User: Here are the two sequences.

Target, a YbhB/YbcL family Raf kinase inhibitor-like protein from Methanolobus: MRVVSSAFENGETIPAKYTCEGENISPPLQFYDLPSTTMSLVVMVDGIDSSSGTMTHWIVWNIPFVEAIAENSVPGVEGMNGFNEVSYCGPCPSSGTHSYYFMVYALDTRLDLRTGTSRNEVENAMRSHIIDKGELMGKFGKSRA

Starting design, a 75-residue minibinder: MKTAEEVIKLIKEEEELDSKEEFEEFVKKNFKDEDEFYEYQHGIYSAMMDALFDGEKQPKTYEEFKELLEKYLKR

Folding the sequences together gives this model.
Amino acid sequence: MRVVSSAFENGETIPAKYTCEGENISPPLQFYDLPSTTMSLVVMVDGIDSSSGTMTHWIVWNIPFVEAIAENSVPGVEGMNGFNEVSYCGPCPSSGTHSYYFMVYALDTRLDLRTGTSRNEVENAMRSHIIDKGELMGKFGKSRA
Amino acid sequence: MKTAEEVIKLIKEEEELDSKEEFEEFVKKNFKDEDEFYEYQHGIYSAMMDALFDGEKQPKTYEEFKELLEKYLKR
């Protein structure tokens, strides 16, 4: 499975629109080569964090078998992010240029989890059901004048 | 080969950089080029994802994070 965005190329800069320096909305995503047996998709957007290793910016499960997700959409059930919100929270590094990983998992099931479920609980529920995955990486950094 | 301590120190240093020039100097000091830096970051992320999907809990302390990196960081 391949994950791309019409807004930025893999390894390139994430437009400010999808970050705290702009509208802070989720970017559009497109998927190719989804397994025909896919029952649901999970999106996880992560950055690297010095205190806990990863920082969750967005987690969404029970996305139906679709080939595209529009920007600024809630395509499934949202979980608790690393900022204690049930939403997308875009890249917002205090300084430097950081990498952000848009991970997409194809599952052979749907998950019976409530809105705001923790990252750990979602991982536990999906672990044995992952049939494919894709990765898109973007960079973002705030510059001070 | 970076140790878990060195990795955490580098992550903290990167978080404190305040300009594109400082970022470029940080990369030159510690890595061959930007490609090596982003491969290094991907390695950390992959290690953390492997740990979490093995059922390890998100670390809450420096020592917990260090221990996970010692176990999962690839050679």

Where does the binder sit?

Advisor: Its third helix lies across the target's strands, around Ile48 and Tyr101, and reaches a target helix bearing Glu123 and Arg127. Its first and fourth helices meet the target loop at Ser50, and the first also touches the loop at Ser95. All structures and outcomes here are computed predictions, with no assay behind them.

User: Each round mutates the best design so far, beginning with this one. Does Phe37Ser impair binding?

Advisor: Yes, predicted binding is severely impaired, and the variant has no reliable docked position. Phe37, in the binder's third helix, only grazes the target's Thr97, so direct contact explains little. The ring may support the binder's own fold in a way that a small, polar serine cannot.

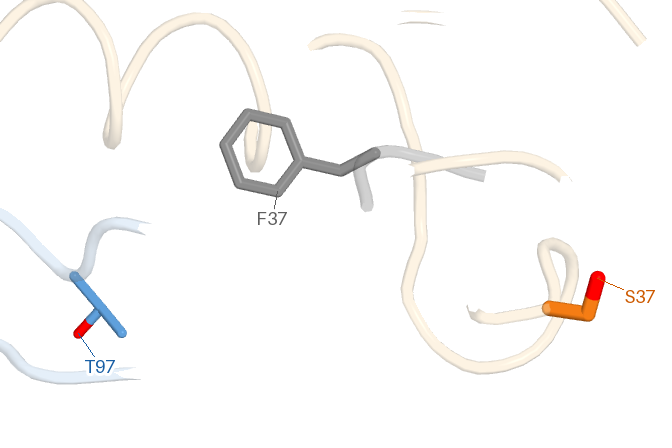
Phe37Ser overlaid on the earlier pose near target Thr97, with the old side chain gray, the new one orange and target residues blue. Each close-up shows one of several predicted models, with close polar atoms joined by dashes; the text goes by what most predictions agree on, which may be fewer bonds.

User: Summarise the binding consequence of Glu15Gln.

Advisor: Predicted binding is essentially unaltered. Glu15, in the binder's first helix, hydrogen bonds to the target's Ser50 but sits near the like-charged Asp49. Glutamine removes that charge, yet gives up the bonds to target Ser50, Ser94 and Ser95 and rests against Ser51. The effects may cancel, and the starting design stays.

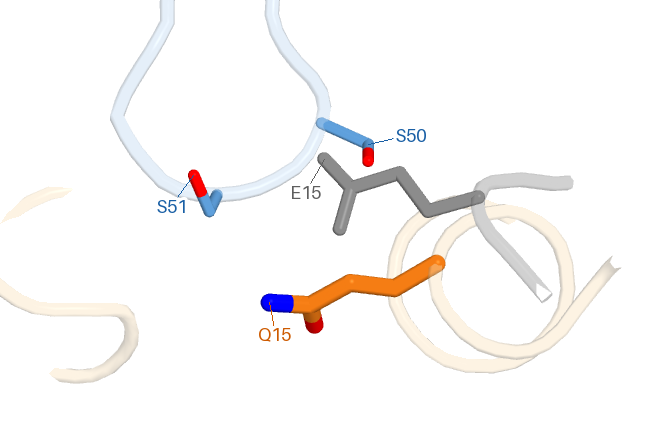
Glu15Gln near target Ser50 and Ser51, with the old binder overlaid on the new pose.

User: Say what Leu52Phe does to the interaction.

Advisor: Nothing notable; the predicted interaction holds. At this position in the binder's third helix, either side chain lies against the target's Glu123 while the backbone hydrogen bonds to Arg127. The larger ring seems to fit without adding anything useful, so leucine stays.

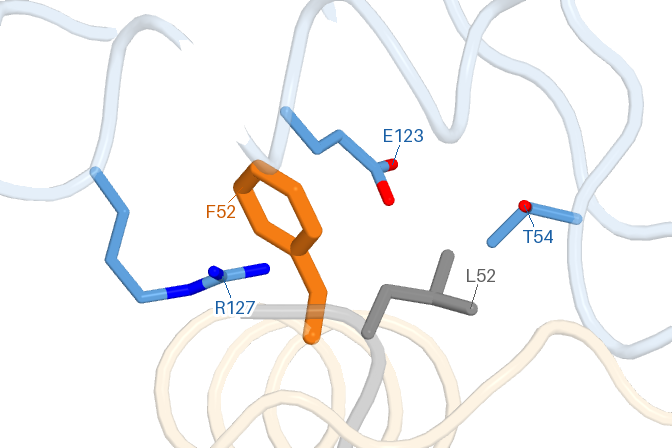
Leu52Phe with target Thr54, Glu123 and Arg127.

User: Does Gly55Glu reduce binding?

Advisor: Yes, it sharply reduces predicted binding, leaving no dependable pose. Gly55, in the loop after the binder's third helix, makes only glancing contact with the target's Arg127. An acid might seem a good partner for arginine, but the turn may need a backbone shape that glycine adopts most easily.

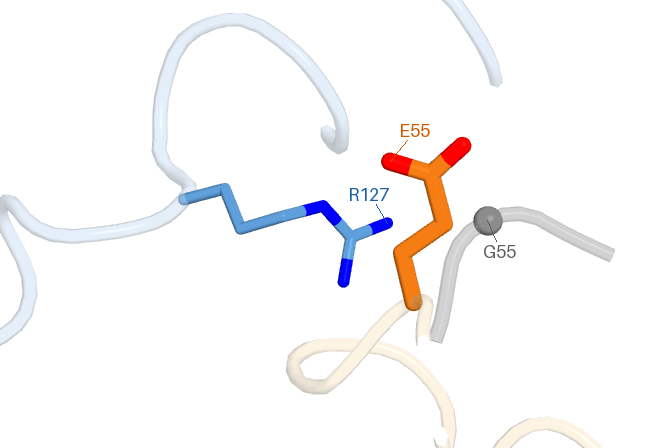
Gly55Glu beside target Arg127.

User: What is the net effect of Glu15Asn?

Advisor: No net effect is predicted. The shorter amide leans on the target's Ser50 and Ser51 without glutamate's hydrogen bonds. Elsewhere, the binder's Tyr62 gains a backbone bond to target Ser51, while its Ile44 leaves target Ile48. Charge relief again seems offset by lost contacts, and the starting design remains the best so far.

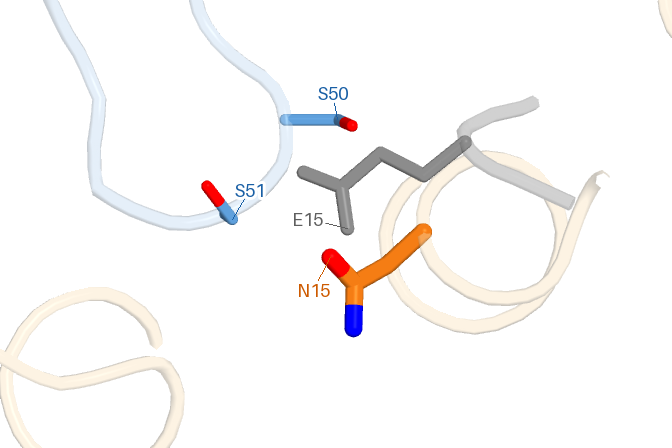
Glu15Asn near target Ser50 and Ser51, with the old binder overlaid on the new pose.

User: Does Gln41Glu impair binding?

Advisor: No, it improves predicted binding and is carried forward. In the binder's third helix, glutamate lies against the target's Ile48 and hydrogen bonds to Ser99, just as glutamine does. A charged acceptor may make that bond stronger. The binder's Glu14 and Glu15 also gain bonds to the backbone of target Thr97 and Gly96, respectively, so the benefit may be partly indirect.

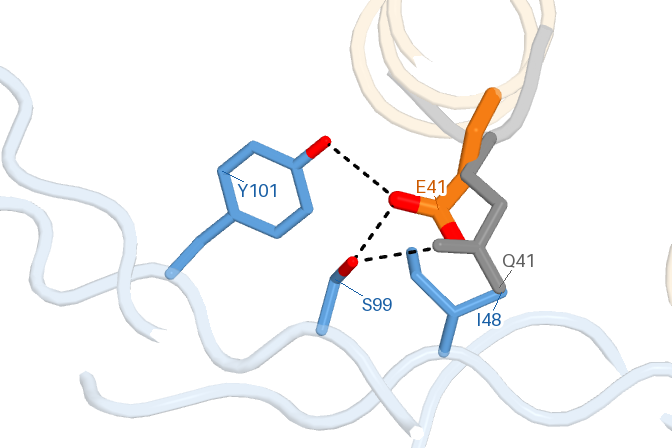
Gln41Glu with target Ile48, Ser99 and Tyr101.

User: Summarise the binding consequence of Tyr38Trp.

Advisor: Enhanced binding is predicted. Tyr38, also in the binder's third helix, rests on the target's Lys139. Tryptophan keeps that contact and extends to Thr97, so its broader ring probably covers more of these strands. The best design so far is now Tyr38Trp+Gln41Glu.

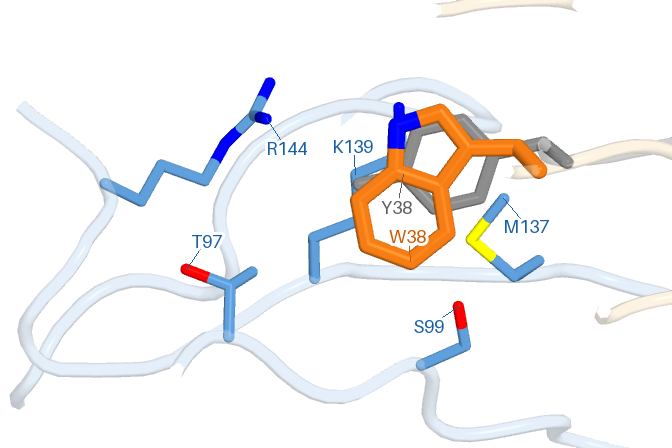
Tyr38Trp with target Thr97, Ser99, Met137, Lys139 and Arg144.

User: Say what Phe65His does to the interaction.

Advisor: It loosens the predicted interaction greatly. Phe65, in the binder's fourth helix, covers the target's stretch from Ser50 to Gly53. Histidine hydrogen bonds to the Ser50 backbone but stays packed only against Gly53. That bond apparently cannot replace a broad nonpolar face.

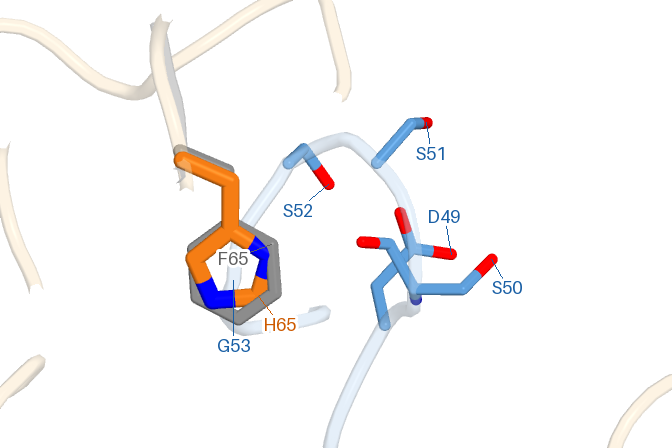
Phe65His with target Asp49 through Gly53.

User: Does Phe65Gln reduce binding?

Advisor: Yes, the predicted reduction is large. Glutamine merely brushes the target stretch that phenylalanine covers, and the binder's Ile11 loses contact with target Ser50. Although this surface is rich in serine, a flexible polar side chain seems to suit it poorly.

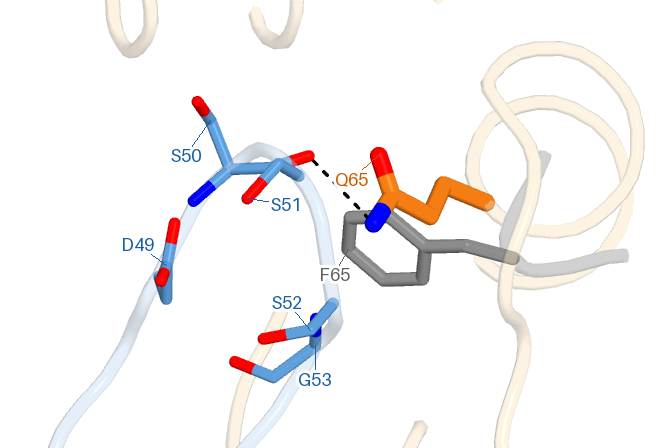
Phe65Gln with target Asp49 through Gly53.

User: What is the net effect of Leu17Gln?

Advisor: A net loss in predicted binding. Either residue, in the loop after the binder's first helix, makes a backbone hydrogen bond with the target's Gly96. The losses lie elsewhere, including the salt bridge from binder Glu34 to target Arg144 and the bond from binder Glu41 to target Tyr101. Leucine may help hold the binder's helices in place.

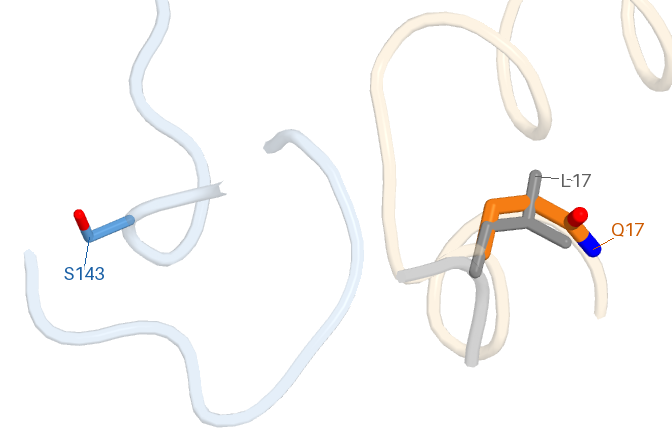
Leu17Gln near target Ser143.

User: Does Phe65Ala impair binding?

Advisor: Yes, predicted binding is badly impaired. Alanine keeps no lasting contact with the target. The binder's Tyr62 now meets target Ile48 and Ser50, but does not make up the loss. Together with histidine and glutamine, this suggests that the position needs both bulk and nonpolar character, so Phe65 stays.

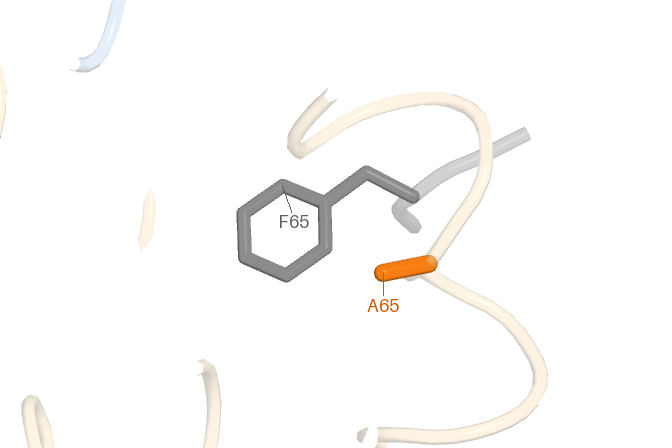
Phe65Ala with the old binder overlaid on the new pose and no target residue near enough to draw.

User: Summarise the binding consequence of Gln58Arg.

Advisor: Reduced binding is predicted. Gln58, in the loop before the binder's fourth helix, hydrogen bonds to the target's Thr54 side chain and to the backbone of Ser52 and Thr54. Arginine keeps the side-chain bond and forms a salt bridge with target Glu123, but drops the backbone bonds and approaches the positive Arg119. Those costs probably outweigh the bridge.

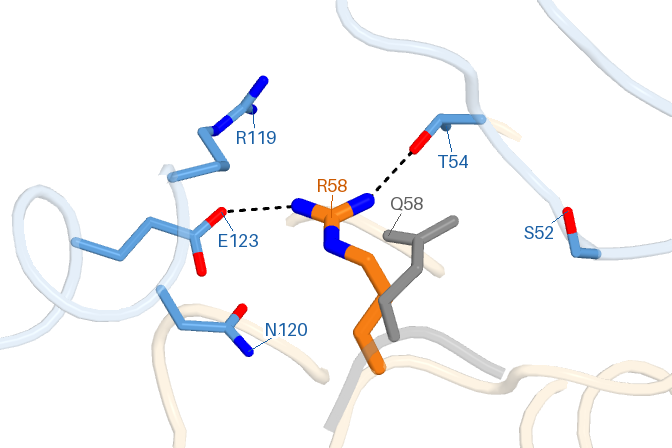
Gln58Arg with target Ser52, Thr54, Arg119, Asn120 and Glu123.

User: Say what Phe53Pro does to the interaction.

Advisor: It loosens it drastically in the prediction. Phe53, at the end of the binder's third helix, nestles against the target's Tyr105, Glu123, Met126 and Ile130. Proline keeps only the backbone hydrogen bond to target Arg127. It lacks the ring's reach and probably distorts the helix as well.

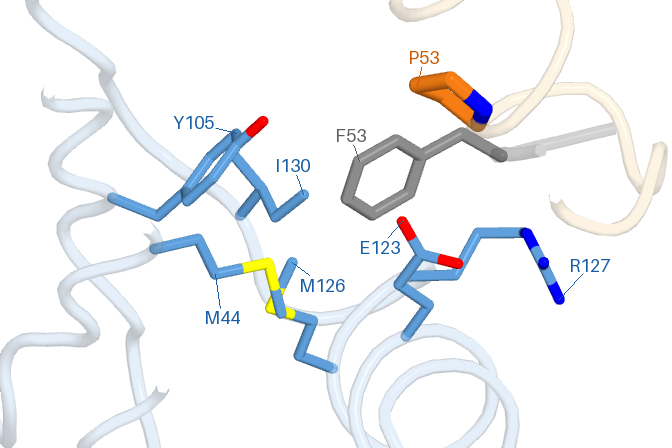
Phe53Pro with target Met44, Tyr105, Glu123, Met126, Arg127 and Ile130.

User: Does Glu15Gln reduce binding when added to Tyr38Trp+Gln41Glu?

Advisor: No, it increases predicted binding and is kept. Glutamine again sheds the charge near the target's Asp49 and the bonds to Ser50. This time it retains the backbone bonds to target Ser95 and Gly96, and hydrogen bonds to His98 and the Ile48 backbone. With new partners available, charge relief seems to pay off, so a mutation that is neutral in one design can help in another.

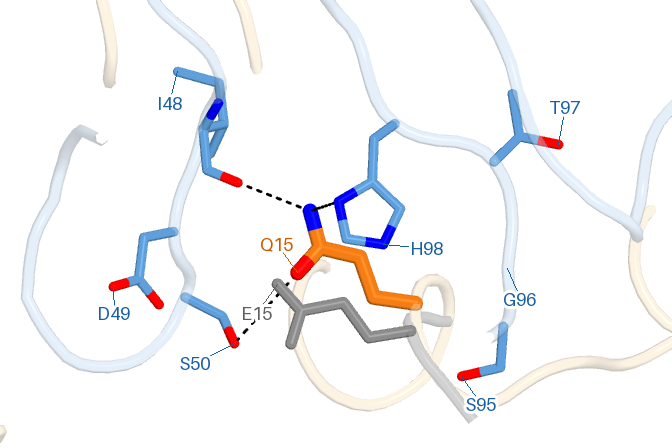
Glu15Gln with target Ile48, Asp49, Ser50 and Ser95 through His98.

User: What is the net effect of Phe53Tyr?

Advisor: A net gain in predicted binding, and it joins the best design so far. Tyrosine keeps the backbone bond to the target's Arg127 and lies against Arg127 and Ile130, leaving Met44, Tyr105, Glu123 and Met126. Its hydroxyl makes no evident bond to the target. The gain may come from nearby adjustments: binder Lys57 meets target Asn120, and binder Gln58 bonds to target Thr56 while releasing the Ser52 and Thr54 backbone.

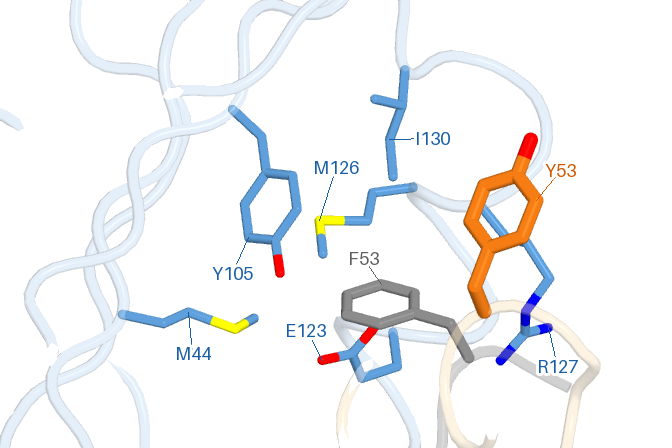
Phe53Tyr with target Met44, Tyr105, Glu123, Met126, Arg127 and Ile130.

User: Does Ser19Gln impair binding?

Advisor: Yes, predicted binding is impaired, so serine stays. Ser19, in the loop after the binder's first helix, only skims the target's Ser143, and glutamine likewise skims Arg144. These contacts do not explain the loss.

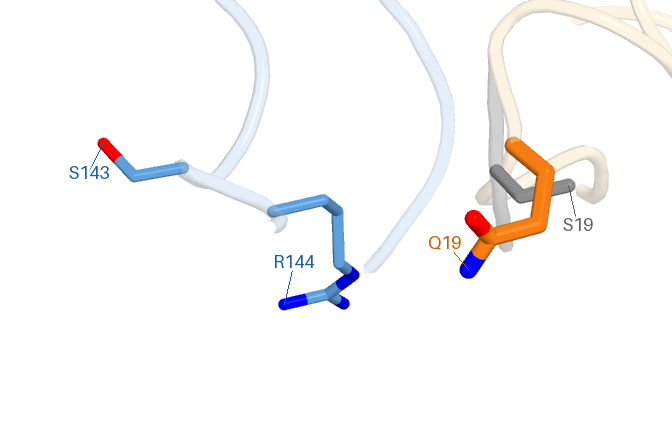
Ser19Gln near target Ser143 and Arg144.

User: Summarise the binding consequence of Pro59Tyr.

Advisor: Greatly reduced binding is predicted, and proline stays. Pro59 lightly touches the target's Ser52, while tyrosine finds no stable contact. In the same binder loop, Lys57 leaves target Asn120, and Gln58 loses its bonds to target Thr54 and Thr56. Proline's rigidity probably positions these neighbours.

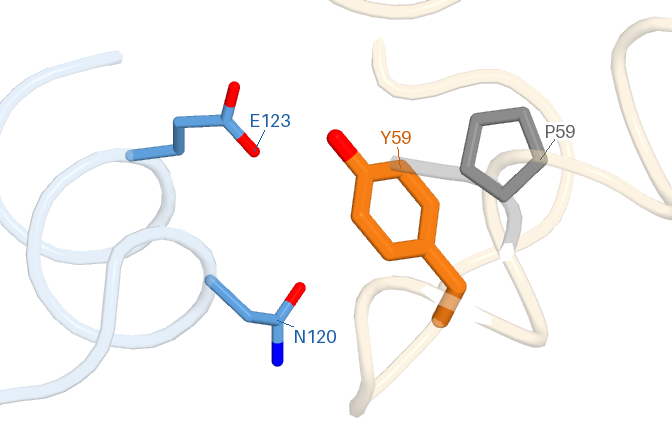
Pro59Tyr near target Asn120 and Glu123, with the old binder overlaid on the new pose.

User: Which design is best overall?

Advisor: Glu15Gln+Tyr38Trp+Gln41Glu+Phe53Tyr, which has a confidently modelled interface and is predicted to bind far better than the starting design.

Its sequence is: MKTAEEVIKLIKEEQELDSKEEFEEFVKKNFKDEDEFWEYEHGIYSAMMDALYDGEKQPKTYEEFKELLEKYLKR

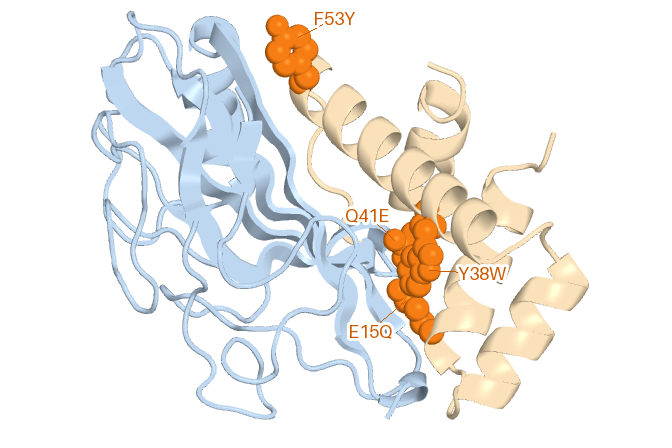
The whole final complex, with the target pale blue, the binder pale orange and the side chains that differ from the start as orange spheres.

User: What does this target want from a binder?

Advisor: The predictions favor a helix across the target's strands, with a broad aromatic at binder position 38 against target Thr97 and Lys139, and glutamate at 41 bonding to target Ser99 and Tyr101. The binder's His42 bonds to target Glu135, and its Tyr45 bonds to target Asp46 while covering Ile48, Tyr101 and Met103, though neither is tested by mutation.

Around this core, they favor an aromatic at binder position 53, preferably tyrosine, against target Arg127 and Ile130, and phenylalanine at 65 over the target's Ser50 loop. Glutamine suits 58, near target Thr54 and Thr56, and suits 15 when it can reach the target's His98 and Ile48 backbone. Position 52 accepts leucine or phenylalanine.

They disfavor small or polar replacements at binder position 65, proline at 53, and arginine at 58, close to target Arg119. They also favor keeping the binder's Leu17, Ser19, Phe37, Gly55 and Pro59, whose side chains contribute little direct contact but whose tested replacements all weaken predicted binding.